The target is the ATP-cone domain of the transcriptional repressor NrdR from Actinobacillus pleuropneumoniae serotype 3. Its binding site is mostly helical, with hydrophobic side chains set among serines, lysines and arginines.

Target sequence: PYVIKNNGNRVPSDANKLRVSLSRALEKRPVSADDLEKAISKIIIQLQSTGEREVPSKLVGSLAMDALKQLDKVAYIRFASVYLSFDDIEE

Starting binder, a nanobody (VHH): AVQLQASGGGFVQPGGSLRLSCAASGFTFSTAVMNWFRQAPGKEREFVSEILPGGDITYYADSVKGRFTISRDNSKNTVYLQMNSLRAEDTATYYCAKLTMDRGTFDMGFYWGQGTQVTVSS

Folding the sequences together gives this model.
């Protein structure tokens, strides 16, 4: 597990939270559980490759959007609609 | 603050029609994913319809597909639900909802508006 920074605040995060978030974006979409798990694993590996215990929320969000874009366009639009509407300025 | 106010409910006979409206404020409406849900007494709130920001991508519960049409007017910050061929089983409180996300966990959810009652009875 790793900690996600969001506007200077720290929040716990792990693979289960990422799974829930992506699953909600994929609700009613024809994407298999296997494809979702592969995407989650890829995001986690990319986050681990930074070597940091804490990562910017922008990085997690961008990786999630990239994964959804490959998995399903509708899920990507759903996620992007709420993620990109955040007034979330990172330094 | 997010505000969602549904209106347009009422009493209608089976086979009739109603048009619900949901006025929205407190967020950028044109980029929001909007939904309708409904809840009959003693039952769980259930999905009715979804419309994506562009307005051209929509989804419906099987029980309403072909009878209900969701639409949006971004210039009025309003989402609509046109309900045709109404049945007694459509009797419920109808809620509009805005898709949301927890900034810390990325967990998705909804902001819920006040509902409007639809009663379909002969």
């Amino acid at each position: 597990p790793y900690v996600i920074k969001n506007n200077g605040n720290r929040v716990p995060s792990d693979a289960n939270k990422l799974r829930v978030s992506l699953s909600r974006a994929l609700e009613k979409r024809p994407v298999s559980a296997d494809d979702l798990e592969k995407a989650i694993s890829k995001i986690i590996i990319q986050l681990q490759s930074t070597g940091e215990r804490e990562v910017p929320s922008k990085l997690v969000g961008s990786l999630a959007m990239d994964a959804l874009k490959q998995l399903d366009k509708v899920a990507y639009i759903r996620f992007a609609s709420v993620y990109l509407s955040f007034d979330d300025i990172e330094e | 603050a997010v505000q969602l106010q549904a209106s347009g409910g009422g009493f209608v006979q089976p086979g009739g029609s109603l048009r619900l409206s949901c006025a929205a404020s407190g967020f950028t409406f044109s980029t929001a994913v909007m939904n309708w849900f409904r809840q009959a007494p003693g039952k769980e709130r259930e999905f009715v319809s979804e419309i994506l920001p562009g307005g051209d991508i929509t989804y419906y519960a099987d029980s309403v597909k072909g009878r209900f049409t969701i639409s949006r007017d971004n210039s009025k910050n309003t989402v609509y639900l046109q309900m045709n061929s109404l049945r007694a089983e459509d009797t419920a409180t109808y809620y509009c909802a805005k898709l949301t996300m927890d900034r810390g966990t990325f967990d998705m959810g909804f902001y819920w508006g006040q509902g409007t009652q639809v009663t379909v009875s002969s």

Residues are numbered sequentially along each chain, not by an antibody scheme. None of these binders has been made or assayed, so all structures and binding effects are predictions. Each mutant is built on and compared with the working design, the best one so far.

The first mutant, Thr105→Ser, alters a CDR3 residue that only grazes the target's Lys17 and Ser21. The predicted effect is neutral, and the working design stands. Ser105 rests against Lys17, while the target's Asp88 trades a salt bridge with binder Arg103 for hydrogen bonds with binder Thr28. The threonine methyl group seems to matter little.

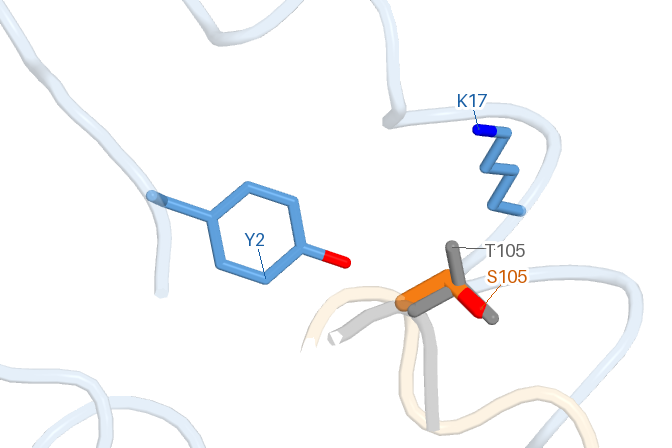
Thr105→Ser beside target Tyr2 and Lys17, with the old side chain gray, the new one orange and target residues blue. The close-ups each come from a single predicted structure, whose polar contacts are dashed; some don't hold up in repeat predictions, and the text doesn't count them.

Val33→Thr in CDR1 comes with Phe110→Tyr in CDR3. The valine lightly touches target Arg78 and Ser81, and the phenylalanine has no steady contact. The predicted effect is positive, and both substitutions are kept. Thr33 hydrogen-bonds to Ser81, which binder Pro53 now also packs against, and Tyr110 just reaches target Arg24. Threonine offers a hydroxyl while keeping valine's shape, a plausible source of the gain, though neither substitution is tried alone.

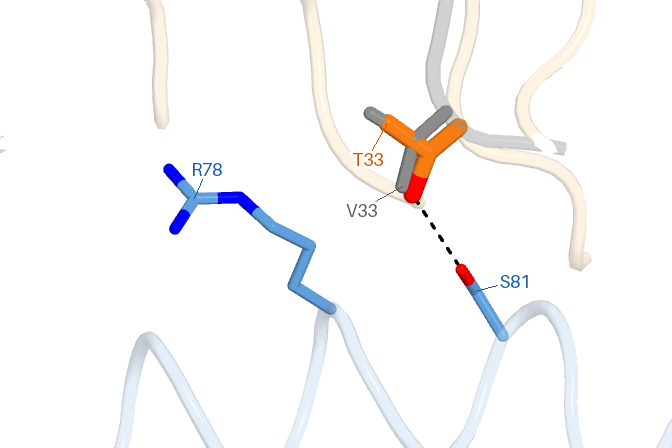
Val33→Thr with target Arg78 and Ser81.

In the next mutant, Pro53→Tyr replaces the CDR2 proline lying against target Ser81, and Tyr110→Glu replaces the ring that brushes target Arg24. The predicted effect is probably negative, so neither is kept. Tyr53 contacts target Ile77 and Ser81, and Glu110 forms a salt bridge with Arg24. However, binder Tyr59 loses its packing on target Lys28, as does binder Phe106 on target Ser57. The local gains may come at the cost of fit elsewhere.

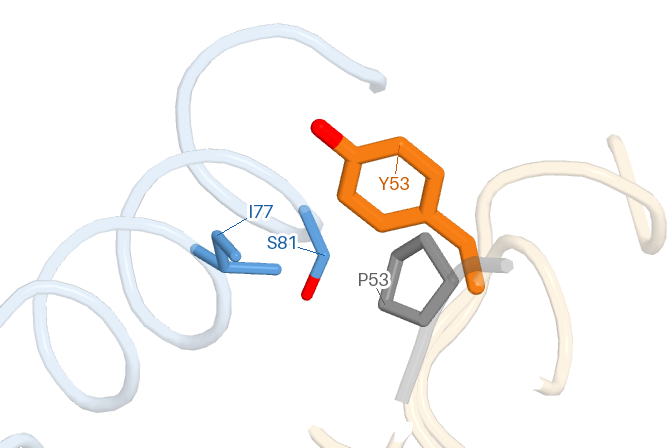
Pro53→Tyr with target Ile77 and Ser81.

Thr33→Ser and Glu50→Trp both alter polar contacts: Thr33 hydrogen-bonds to target Ser81, and Glu50 in CDR2 forms a salt bridge with target Arg78. Here the predicted effect is strongly negative, and the pair is dropped. The binder can no longer be placed reliably on the target. Putting a bulky neutral ring where the arginine had an acidic partner is the likelier cause, but the serine may contribute.

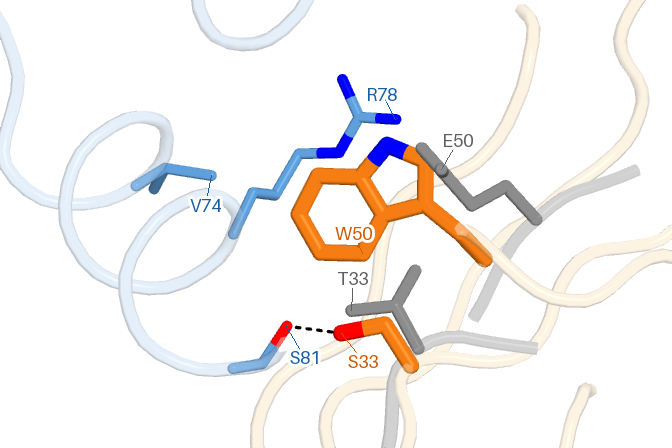
Glu50→Trp and Thr33→Ser with target Val74, Arg78 and Ser81.

Met101→Leu and Met108→Tyr change the CDR3 methionines. The former lies against target Phe79, Val82 and Tyr83, the latter against target Arg24, Ala25 and Phe79. With a negative predicted effect, this mutant is set aside. Leu101 keeps the same partners. Tyr108 contacts Arg24 and hydrogen-bonds to the backbone of target Ser21, but leaves Ala25 and Phe79, and binder Phe106 loses its backbone hydrogen bond to Ser21. Flexible methionine may follow this surface better than a rigid ring, although the leucine's share is unknown.

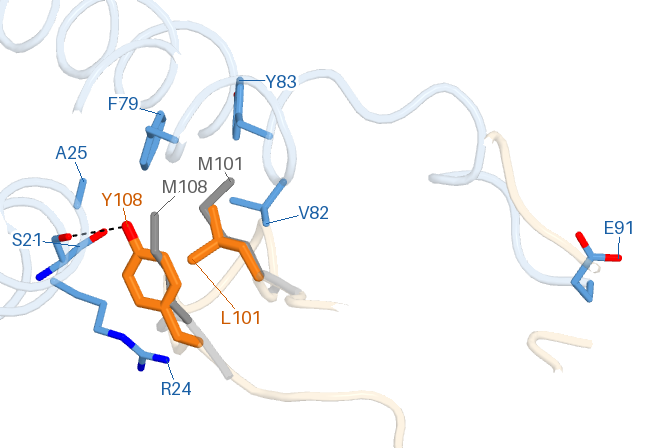
Met108→Tyr and Met101→Leu with target Ser21, Arg24, Ala25, Phe79, Val82 and Tyr83.

Also in CDR3, Thr100→Lys is paired with Arg103→Ile. Both old residues make only glancing contacts, Thr100 with target Val82 and Arg103 with target Asn6, Ser57, Tyr83 and Ile89. The predicted effect is large and negative, and the working design is unchanged. No dependable model of the complex emerges. The old contacts do not explain this, though the loop's shape may be disturbed.

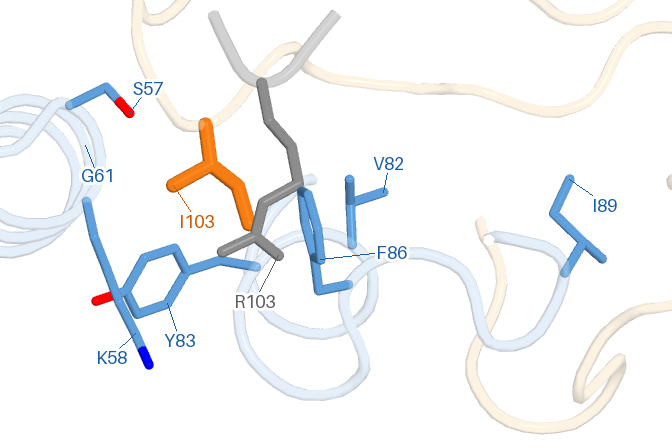
Arg103→Ile with target residues including Ser57, Tyr83, Phe86 and Ile89.

Leu99→Ile and Thr100→Tyr affect neighbors in CDR3. Leu99 sits against target Arg78 and Val82, while Thr100 skims Val82. This pair has a strongly negative predicted effect and is discarded. Again the binder finds no convincing placement. Branching nearer the backbone at 99 or a large ring at 100 could distort the loop, and the two cannot be separated.

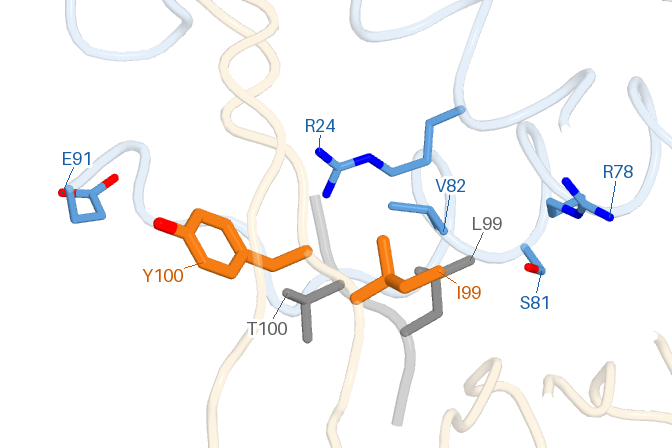
Leu99→Ile and Thr100→Tyr with target Arg24, Arg78, Ser81 and Val82.

Tyr59→Phe removes the hydroxyl from a CDR2 residue that hydrogen-bonds to target Arg29 and packs against target Lys28 and Val74. The predicted effect is positive, and Phe59 joins the working design. Its ring lies against Lys28, Arg29 and Val74. Lysine and arginine have long aliphatic stems that can accept a nonpolar neighbor, and the old hydrogen bond may not have repaid the cost of taking the hydroxyl out of water.

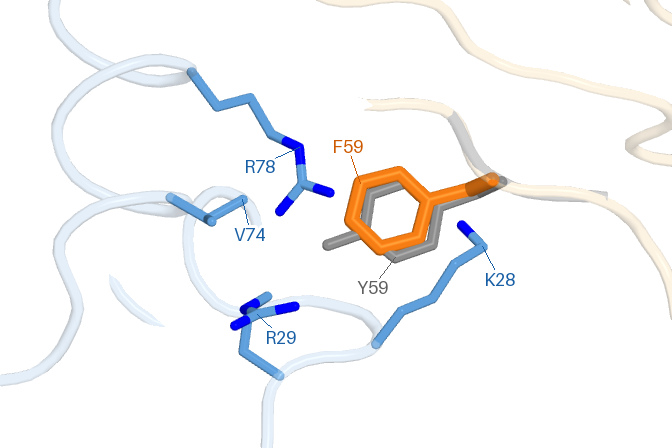
Tyr59→Phe with target Lys28, Arg29, Val74 and Arg78.

Phe59→Asp then takes that ring away from target Lys28, Arg29 and Val74, while Tyr111→Trp changes a CDR3 residue resting on target Ile89. Together they are about neutral in predicted effect, and neither is adopted. Asp59 only grazes Lys28, and Trp111 has no lasting contact, but binder Arg103 gains a salt bridge with target Asp87 and a hydrogen bond to the backbone of target Phe86. These gains, or an acid's attraction to the basic surroundings, may offset the lost packing. The ring at 59 does not appear indispensable.

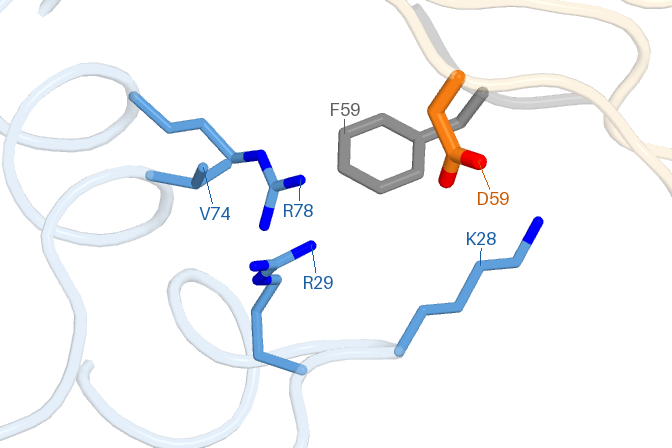
Phe59→Asp with target Lys28, Arg29, Val74 and Arg78.

Thr100→Val and Gly104→Lys alter CDR3 residues in faint contact with target Val82 and Val11, respectively. A slightly positive predicted effect carries both into the working design. Val100 still only brushes Val82, and Lys104 has no steady partner, though binder Leu52 gains packing against target Arg78. The direct contacts offer no clear explanation, and neither substitution can be credited alone.

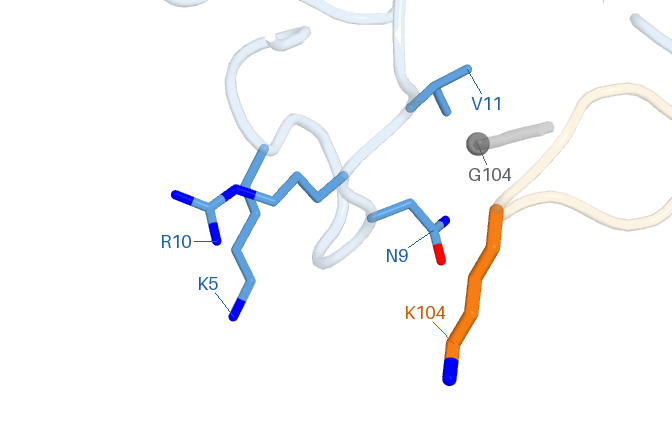
Gly104→Lys with target Lys5, Asn9, Arg10 and Val11.

Val100→Phe enlarges the side chain that skims target Val82. Its predicted effect is negative, so valine stays. The ring makes only marginal contact with target Val82 and Asp88, and binder Leu99 loses its packing on target Arg78. New hydrogen bonds from binder Thr28 to target Asp87 do not compensate. Bulk at 100 probably unsettles its neighbor, which would also fit the results with lysine and tyrosine there.

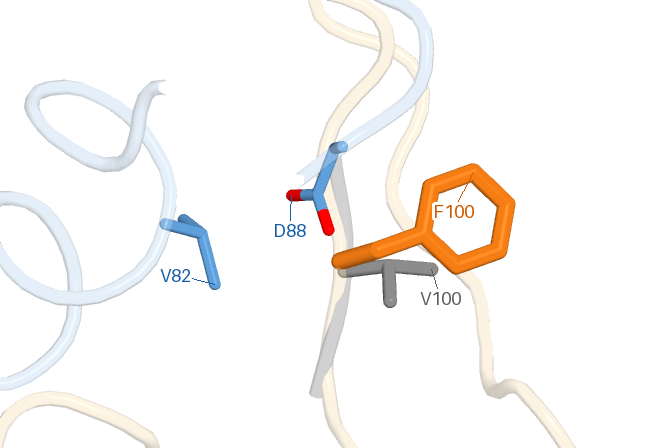
Val100→Phe with target Val82 and Asp88.

Met101→Val shortens the CDR3 side chain that spans target Phe79, Val82 and Tyr83. The predicted effect is strongly negative, and methionine is retained. Val101 reaches only Val82, and binder Phe47 and Phe59 both lose their packing on target Lys28. Reaching the aromatic rings of this hydrophobic patch, as methionine and leucine do, seems important for seating the binder.

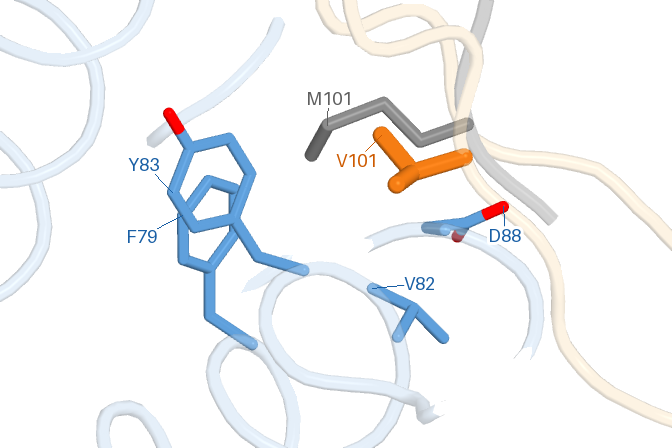
Met101→Val with target Phe79, Val82, Tyr83 and Asp88.

Thr105→Glu puts an acid where threonine lightly touches target Lys17 and Ser21. For this mutant the predicted effect is negative, and it is not kept. Glu105 does form a salt bridge with Lys17, but packing is lost between binder Leu52 and target Arg78, and between binder Phe106 and target Ser57. Water competes for charged groups, so the new pair may be worth less than the packing given up.

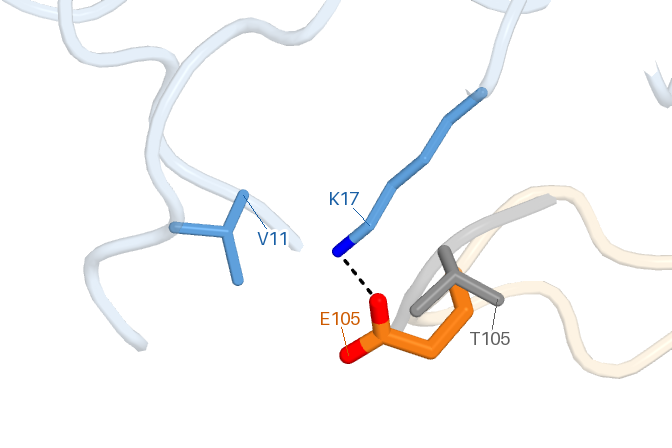
Thr105→Glu with target Val11 and Lys17.

Ile57→Leu in CDR2 is combined with a repeat of Val100→Phe. Ile57 lies against target Val74, and Val100 grazes target Val82. The predicted effect is negative, leaving the working design as it is. Both new residues keep those contacts, but binder Phe59 comes away from target Lys28 and Arg29, and binder Leu52 from target Arg78. Since Phe100 is unfavorable alone, the leucine is not necessarily at fault.

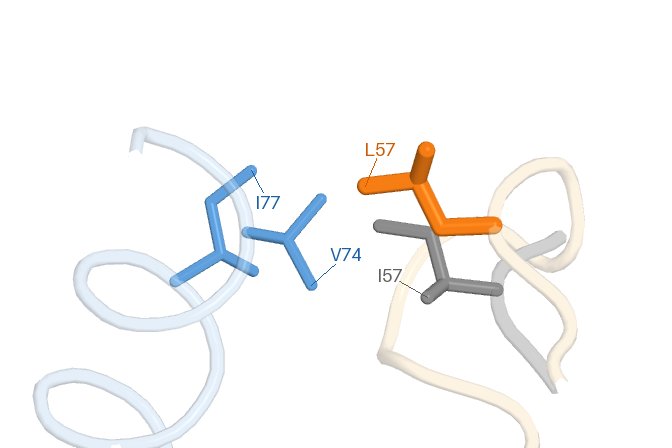
Ile57→Leu with target Val74 and Ile77.

The best design overall carries Val33→Thr, Tyr59→Phe, Thr100→Val, Gly104→Lys and Phe110→Tyr. Their combined predicted effect relative to the start is strongly positive, and the interface is modelled with moderate confidence.

Final sequence: AVQLQASGGGFVQPGGSLRLSCAASGFTFSTATMNWFRQAPGKEREFVSEILPGGDITFYADSVKGRFTISRDNSKNTVYLQMNSLRAEDTATYYCAKLVMDRKTFDMGYYWGQGTQVTVSS

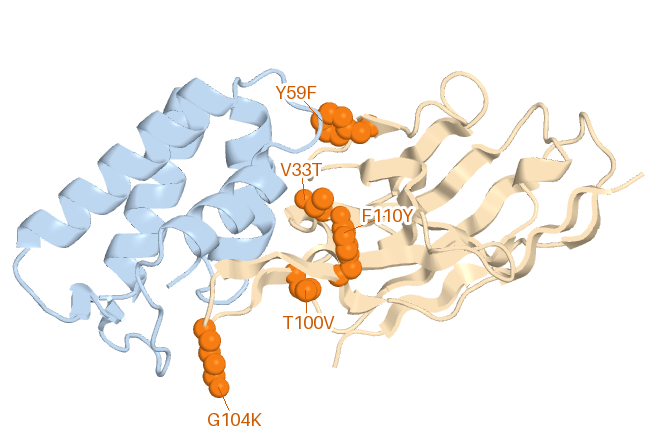
The final complex, with the target pale blue, the binder pale orange and side chains that differ from the start as orange spheres.

Against this target, the predictions favor a hydrophobic CDR3 with enough reach to cover the helices. Binder Leu99 lies on target Arg78 and Val82, Met101 on target Phe79, Val82 and Tyr83, Phe106 on target Ser57, Val60, Gly61 and Tyr83, and Met108 on target Arg24, Ala25 and Phe79. The backbones of Phe106 and Met108 add hydrogen bonds to target Ser21 and Arg24, respectively.

Outside CDR3, the favored binder has an acid at 50 for target Arg78, a small hydroxyl-bearing residue at 33 for target Ser81, and nonpolar side chains at 47, 52, 57 and 59 along target Lys28, Arg29, Val74 and Ile77. Phenylalanine is preferred to tyrosine at 59. The predictions argue against bulk at binder position 100, a short side chain at 101 and, less certainly, large rings at 50 or 108. They also discourage adding a salt bridge at the expense of existing packing.